The antibody Fv covers a mixed surface on glutaredoxin, a small redox protein. Exposed aromatic and proline side chains lie between a cluster of basic residues and an acidic helix.

Target sequence: MKENISNLVKSNKTFLFMKGNKTKPMCGFSAQVVSALNAINVNFESFNILEDSEMRQQVKEYSNWPTYPQLYHNGKFIGGCDIVMEMQESGDLAETLK

Starting heavy and light chains: VH: EVQLQQSGPGLVKPSQTLSLTCAISGDSVKAPGASWNWIRQSPSRGLEWLGRTYYVGEWRNDYAVSVKSRITINPDTSKNQFSLQLNSVTPEDTAVYYCARWERRSTDDDQYKFEAVWGQGTMVTVSS VL: QAVVTQPASVSGSPGQSITISCTGTSSDVIAYRPMSWYQQHPGKAPKLIIYEDSNRPSGISYRFSGSKSGNTASLTISGLQAEDEANYYCSSRYAPHSFGGGTKVTVL

The two are predicted to dock like this:
């Protein structure tokens, strides 16, 4: 399973594990990250963890991060909602996701 | 129940390095969703966040701009603690220093609860 | 630099309500940031009493309420009691992590 998660986040430049999908986020925290990514025109792929309870648990273990959303870039965990919002506010988000 | 116990010298000479340690009980320094913070308080400057460390598959640090050139925060997983080092101190660094555990995951992934557990505080005087 | 400001002091009589304001130094500092409030008695560490603008942690009296309108966050203490005499700080958790200068509450 960790190899599957690793392959998924490494094969997509910017990847988001979230509740819902990009067009219909299903929680406020996921919606905020999607909005931040759209605001800087970042192309990203997403996975709706509500559709797969095993993936939902294993991604938490993979990143050592207990909540969703979880943003990855170039295979590296960037953060959840609060960290992404901090980066957006500081102006670091667009540079981090190049 | 999470508890934080601080230790370190209360007197440091100017130009030396201030070093403090915060021991953690009731949680792991690698705990998911936790961040381990240092904050200081002085009459002239009030409360001032200095920085944090946290583990997300790797250790990360964020430091306040005002101290970024002089500060290091290190976790120690074997002792379950984290430390503060502040280089080249001056009398303006005189303050009560607090460690704090912030940001705890909720039982519901949709709710992000900000929790704060603080250490007892350490008065540090920088005097020549 | 502090990005939020608070009055230096506020006083009230037992049983009254008081409100402490926390205003951003520029527009939108507070409007889009979750705000917290801390209570600090002398010689003690700060204690979180309000997070994310209006939520109370477990164990915090409902006499403490938080609100936000525009670039101003407010802490209201109703039914003022002697033990409420303390310093109160507003805080922004996001960048920059900052605290207001504090408000000394005096119970007359």
């Amino acid at each position: 399973m960790k190899e599957n998660i690793s392959n998924l986040v490494k094969s997509n430049k910017t990847f988001l594990f979230m509740k819902g999908n990009k067009t219909k986020p299903m929680c406020g925290f996921s919606a905020q990250v999607v909005s931040a990514l759209n605001a800087i025109n970042v192309n990203f792929e997403s996975f709706n963890i509500l559709e797969d309870s095993e993936m939902r648990q294993q991604v938490k273990e993979y990143s050592n991060w207990p909540t969703y959303p979880q943003l990855y870039h170039n295979g590296k965990f960037i953060g959840g909602c609060d960290i992404v919002m901090e980066m957006q506010e500081s102006g670091d988000l667009a540079e981090t996701l190049k | 129940e999470v508890q934080l116990q601080q230790s370190g010298p209360g007197l440091v000479k100017p130009s030396q390095t201030l070093s403090l340690t915060c021991a953690i009980s009731g949680d792991s320094v690698k705990a998911p969703g936790a961040s381990w913070n240092w904050i200081r308080q002085s009459p002239s400057r009030g409360l001032e966040w200095l920085g944090r460390t946290y583990y997300v598959g790797e250790w990360r640090n964020d430091y306040a701009v005002s101290v970024k050139s002089r500060i290091t925060i290190n976790p120690d997983t074997s002792k379950n603690q984290f430390s503060l080092q502040l280089n080249s101190v001056t009398p303006e660094d005189t303050a009560v220093y607090y460690c704090a555990r912030w940001e705890r995951r909720s039982t519901d992934d949709d709710q992000y609860k900000f929790e704060a557990v603080w250490g007892q505080g350490t008065m540090v005087t920088v005097s020549s | 630099q502090a990005v939020v400001t608070q009055p230096a002091s506020v006083s009230g009589s037992p049983g009254q309500s008081i409100t402490i304001s926390c205003t951003g130094t520029s527009s939108d500092v507070i409007a889009y940031r979750p705000m917290s409030w801390y209570q600090q008695h002398p010689g003690k560490a700060p204690k979180l009493i309000i997070y994310e603008d209006s939520n109370r942690p477990s164990g915090i009296s409902y006499r403490f309420s938080g609100s936000k309108s525009g670039n101003t966050a407010s802490l209201t203490i109703s039914g003022l009691q002697a033990e409420d005499e303390a310093n109160y700080y507003c805080s922004s958790r996001y960048a920059p992590h900052s605290f207001g200068g504090g408000t000394k509450v005096t119970v007359l």

Numbering runs sequentially along each chain, and antibody residues are labelled heavy or light. All structures and outcomes here are computer predictions, not measurements. Each trial is compared with the reference, the best design up to that point.

## Trial 1: heavy 112

Heavy Y112W underperforms the starting design in silico. The CDR-H3 tyrosine rests against target F29, while the tryptophan variant yields no reliable binding geometry. The larger ring may fit poorly, but there are no dependable contacts to confirm that.

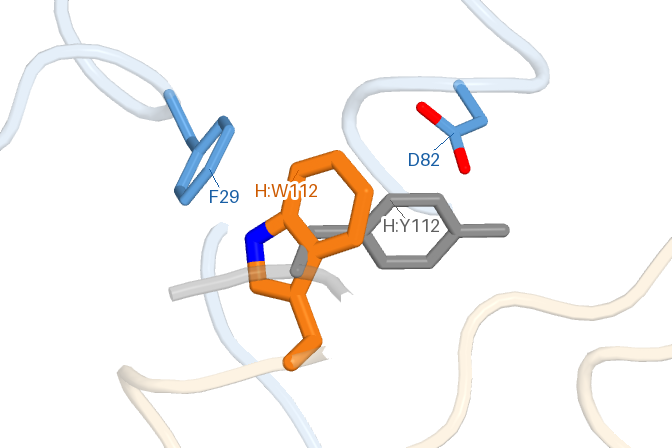
Heavy Y112W near target F29 and D82, with the old side chain gray, the new one orange and target residues blue. Throughout, dashed lines are the polar contacts of just the one model drawn; the text follows the consensus of the predictions, so the two can differ.

## Trial 2: heavy 58

Heavy E58R underperforms by a wide margin in silico. The CDR-H2 glutamate forms a salt bridge with target K76. The arginine variant cannot be placed with confidence, plausibly because an attraction has become a repulsion.

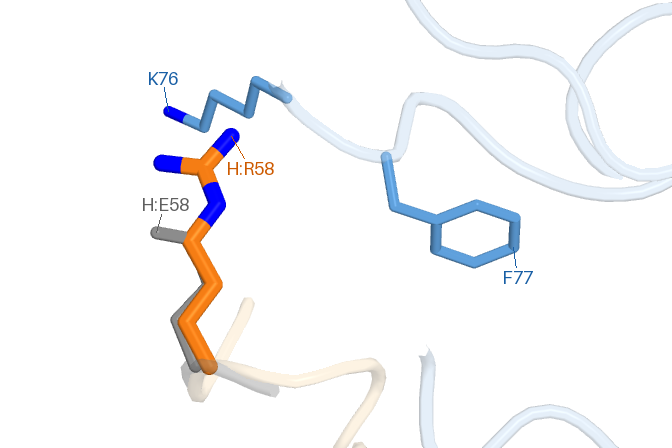
Heavy E58R, laid onto the earlier pose, with target K76 and F77.

## Trial 3: heavy 104 and light 94

Together, heavy R104Y and light Y94R outperform the reference in silico. Heavy 104 goes from no stable contact to grazing target P66 and D82. In CDR-L3, light Y94 lies against target D82, M85 and E86. The arginine still packs against M85 and E86, but also forms salt bridges with D82 and E89 and a hydrogen bond to Q32. Light A95 gains a backbone hydrogen bond to E86.

A positive charge seems well suited to this acidic helix, though the trial cannot separate the mutations. Both are carried forward.

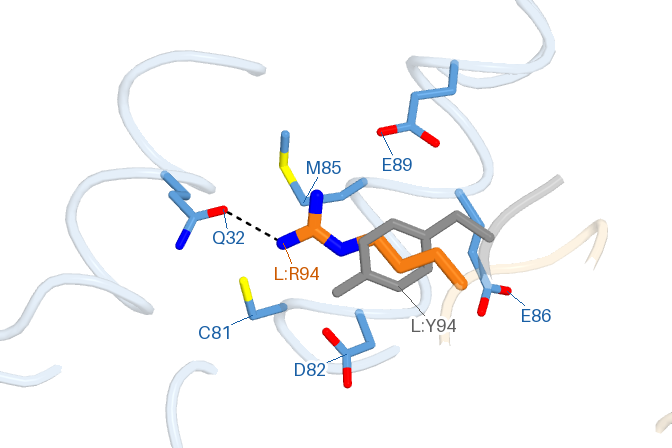
Light Y94R with target Q32, D82, M85, E86 and E89.

## Trial 4: heavy 106

Heavy S106E outperforms the reference in silico and is kept. The CDR-H3 serine hydrogen-bonds to the backbone of target P66. Glutamate instead forms salt bridges with target K19, R56 and K60 and lies against T67. Placing a carboxylate in this basic cluster apparently outweighs the loss of heavy Y54 and R60 packing against target I83 and I78, respectively.

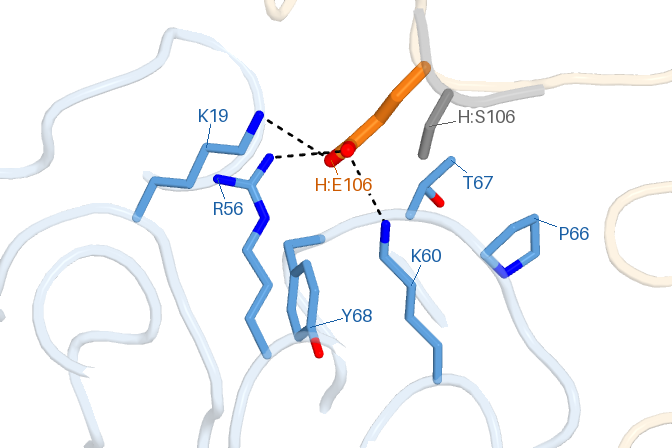
Heavy S106E with target K19, R56, K60, P66 and T67.

## Trial 5: heavy 33, 111 and 112

With heavy G33F/Q111G/Y112K, the design underperforms badly in silico. Heavy F33 packs against target K60, N64, W65 and P66, where glycine made only glancing contact. Heavy 111 has no stable contact either way.

Heavy Y112 hydrogen-bonds to target K19 and the Y68 backbone, and lies against F29 and T67. Lysine keeps only the F29 contact and brings a positive charge close to K19. That is a plausible liability, but the blame cannot be assigned to one mutation.

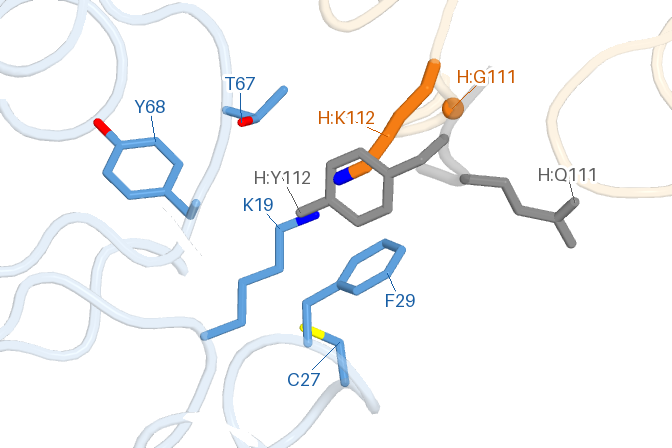
Heavy Y112K and Q111G with target K19, F29, T67 and Y68.

## Trial 6: light 94

The reversion light R94Y underperforms in silico. Tyrosine still lies against target D82 and M85, but the D82 salt bridge, Q32 hydrogen bond and E86 packing disappear, as does the hydrogen bond from light A95. This single mutation shows that arginine is preferred here, probably for its charge and polar reach.

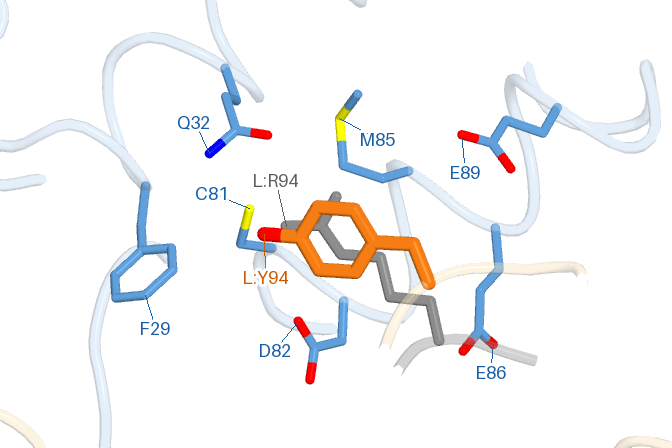
Light R94Y with target Q32, D82, M85 and E86.

## Trial 7: heavy 33 and 104, light 96

Heavy G33F/Y104R with light P96R outperforms the reference in silico. In CDR-H1, heavy F33 turns glycine's marginal contact with target N64, W65 and P66 into real packing. The restored heavy R104 lies against target F29, whereas tyrosine only brushed P66, T67 and D82. Light R96 forms a salt bridge with target E86, where proline had no stable contact.

Light Y32 and P34 also settle against target Q32 and F29, and light R94 pairs with E89. Heavy K30 and Y55 lose their backbone hydrogen bonds to target N64, and heavy R52 loses its E86 salt bridge. The mutations are carried forward as a set, with their individual shares unknown.

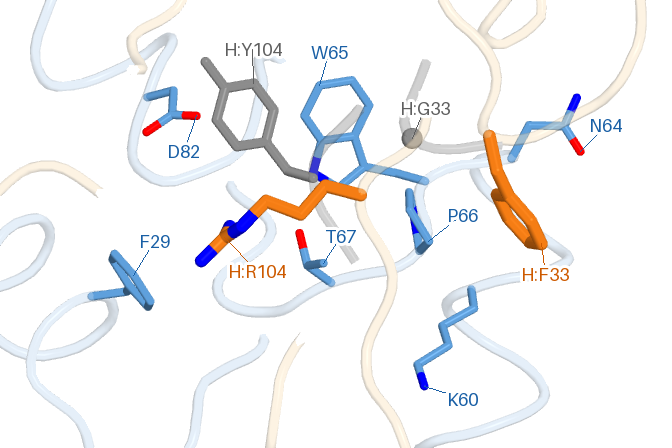
Heavy G33F and Y104R with target F29, N64, W65 and P66.

## Trial 8: heavy 112, light 31 and 93

Combining heavy Y112K with light A31S/R93G gives a design that underperforms in silico. Heavy K112 keeps the contact with target F29 and gains a salt bridge to D82, but loses T67. Light G93 gives up arginine's own D82 salt bridge, and light 31 has no stable contact before or after. The pose shifts, taking heavy P32 and F33 off target N64. The new ion pair does not appear to compensate for these losses.

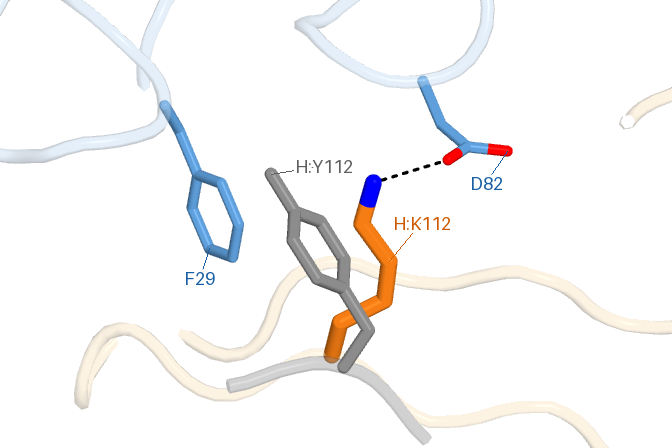
Heavy Y112K with target F29 and D82, the old binder laid onto the new pose.

## Trial 9: heavy 33

Heavy F33P underperforms sharply in silico. Proline still touches target W65 and P66 but loses N64. Across the interface, light R96 loses its salt bridge to target E86, which now pairs with heavy R52 and lies near the like-charged heavy D62. The smaller ring probably covers this loop less well, and proline may also constrain the CDR-H1 backbone.

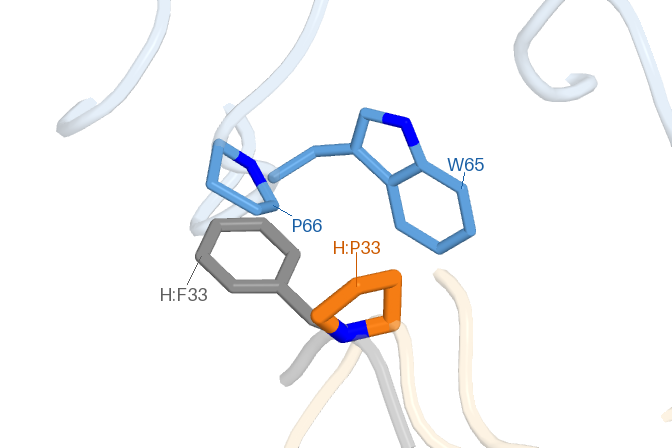
Heavy F33P with target W65 and P66, the old binder laid onto the new pose.

## Trial 10: heavy 105 and 112, light 93

In silico, heavy R105T/Y112K plus light R93G underperforms by a large margin. Heavy R105 only skims target P66 and T67, and threonine makes no stable contact. As in trial 8, heavy K112 trades T67 for a D82 salt bridge, light 93 loses D82, and the pose shifts. The steeper decline hints that heavy R105 matters, although its slight contacts do not explain why.

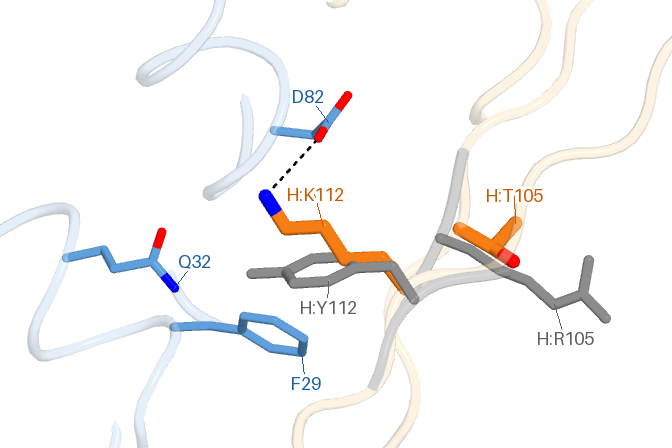
Heavy Y112K and R105T with target F29, Q32 and D82, the old binder laid onto the new pose.

## Trial 11: heavy 111 and light 93

The pairing of heavy Q111G with light R93G underperforms in silico. Heavy Q111 has no stable target contact, and glycine merely grazes F29. Light 93 loses its salt bridge to target D82. In the shifted pose, heavy P32 and F33 leave target N64 and heavy Y54 moves from W65 to I83. Either glycine could be loosening its loop.

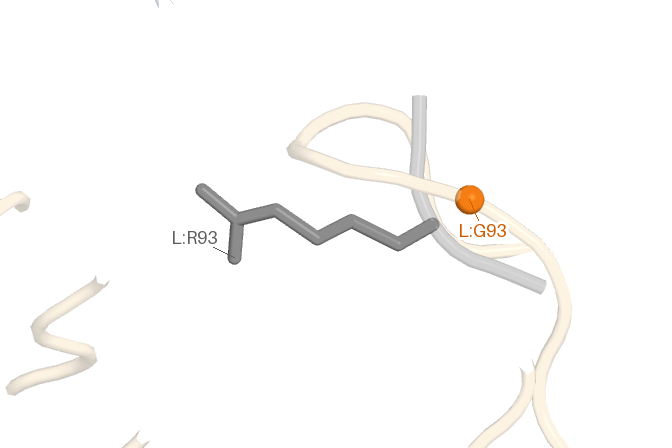
Light R93G, with the old binder laid onto the new pose and no target residue close enough to draw.

## Trial 12: light 93

Alone, light R93G roughly matches the reference in silico and is not adopted. The salt bridge to target D82 disappears and the pose shifts much as in trial 11, with heavy P32 now against target W65 and heavy Y54 against I83.

That salt bridge therefore looks dispensable. The comparison also points to heavy Q111G as the cost in trial 11, perhaps through added CDR-H3 flexibility, and to the accompanying mutations in trials 8 and 10.

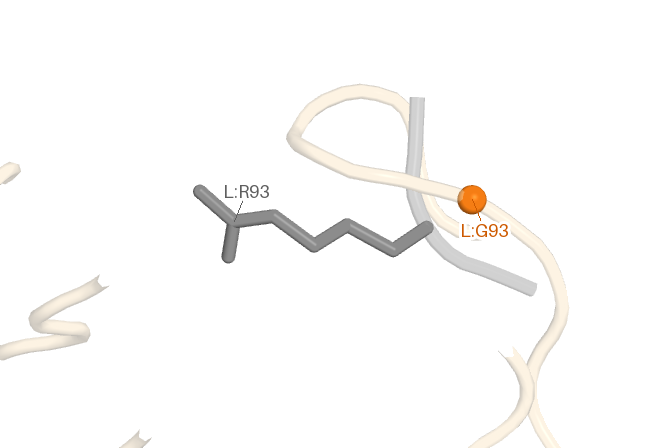
Light R93G alone, with the old binder laid onto the new pose and no target residue near enough to show.

## Trial 13: heavy 111 and 112

Heavy Q111G/Y112K underperforms severely in silico. Neither new residue holds a stable contact, so tyrosine's packing against target F29 and T67 is gone. The pose shifts, and heavy R104 moves from target F29 to W65. This pair is damaging without G33F being introduced alongside it, so it may well account for trial 5.

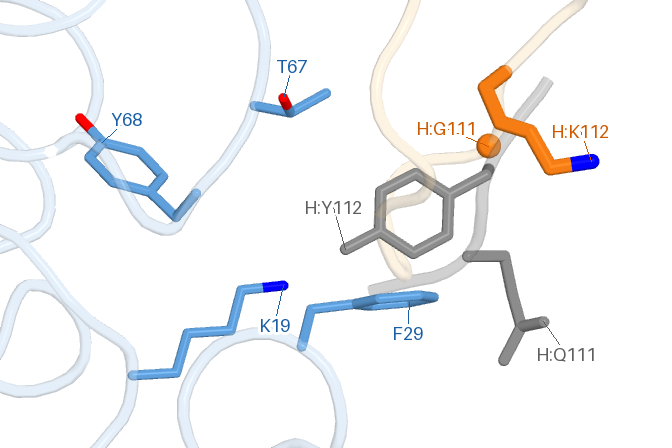
Heavy Y112K and Q111G with target K19, F29, T67 and Y68.

## Trial 14: heavy 32, 33 and 57

The triple mutation heavy P32L/F33I/G57E greatly underperforms in silico. Heavy L32 adds target W65 to proline's N64 contact, but heavy I33 keeps only P66 from phenylalanine's footprint. Heavy E57 packs against target K76 and F77 and hydrogen-bonds to the F77 backbone, whereas glycine only brushed N64.

The pose shifts, and light A95 and R96 lose packing against target I83 and E86, respectively. Losing the aromatic ring may contribute, as may replacing a proline and a glycine that could shape the loops.

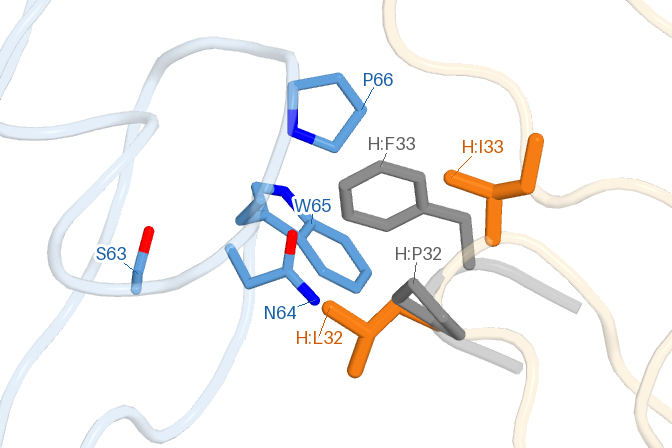
Heavy F33I and P32L with target N64, W65 and P66, the old binder laid onto the new pose.

## Trial 15: heavy 104 and 106, light 94

Heavy R104Y/E106S together with light R94Y underperforms markedly in silico. Heavy 104 loses target F29. Heavy S106 only grazes T67, giving up the salt bridges to K19, R56 and K60. Light Y94 lies against target D82 and M85 but lacks arginine's E89 salt bridge. Charge pairing weakens at both charged patches, consistent with trials 4 and 6.

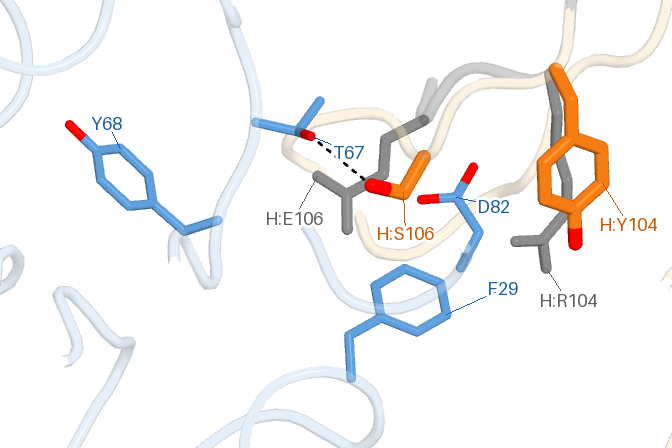
Heavy E106S and R104Y with target F29, T67, Y68 and D82, the old binder laid onto the new pose.

## Trial 16: heavy 103, 111 and 112

Heavy E103L/Q111G/Y112K underperforms the reference substantially in silico. Heavy 103 and 111 make no stable target contact before or after. Heavy K112 retains target F29 but not T67, and heavy R104 also leaves F29. The outcome resembles trial 13, so E103L offers no evident rescue.

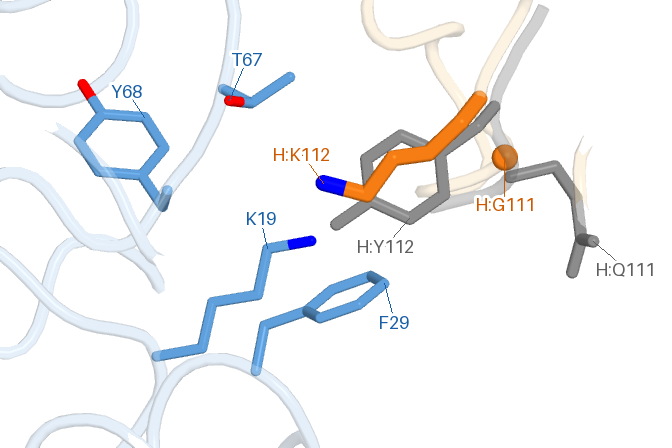
Heavy Y112K and Q111G near target K19, F29, T67 and Y68.

## What this target wants

The best design overall comes from trial 7. It carries heavy G33F/S106E and light Y94R/P96R, with heavy 104 back to arginine. It far outperforms the start in silico, and its interface is predicted with confidence.

Final sequences: VH: EVQLQQSGPGLVKPSQTLSLTCAISGDSVKAPFASWNWIRQSPSRGLEWLGRTYYVGEWRNDYAVSVKSRITINPDTSKNQFSLQLNSVTPEDTAVYYCARWERRETDDDQYKFEAVWGQGTMVTVSS VL: QAVVTQPASVSGSPGQSITISCTGTSSDVIAYRPMSWYQQHPGKAPKLIIYEDSNRPSGISYRFSGSKSGNTASLTISGLQAEDEANYYCSSRRARHSFGGGTKVTVL

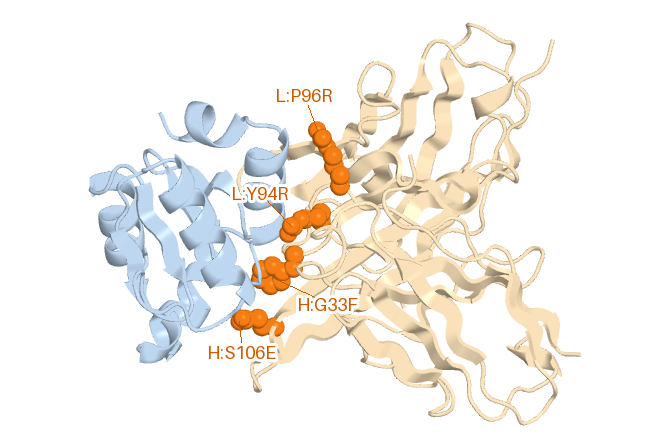
The final complex, with the target pale blue, the binder pale orange and side chains that differ from the start as orange spheres.

The predictions favor matching each charged patch with its opposite. Acidic heavy E106 and D110 meet the basic cluster around target K19 and R56, and heavy E58 pairs with K76. Light R33, R94 and R96 face E86 and E89 on the acidic helix. The single mutations support this pattern at heavy 58, heavy 106 and light 94, while the light R93 salt bridge appears optional.

Between the charged patches, the predictions favor aromatic side chains of the right size: phenylalanine at heavy 33 over target N64, W65 and P66, and tyrosine at heavy 112 against F29 and T67. Heavy Y54 and V56 add packing around target W65, and heavy R60 hydrogen-bonds to the backbone of F77 and I78.

They disfavor arginine at heavy 58, proline at heavy 33 and tryptophan at heavy 112. Every design with lysine at heavy 112 or glycine at heavy 111 also underperforms, though neither mutation is tested alone. Heavy Q111 appears worth keeping even without a stable target contact.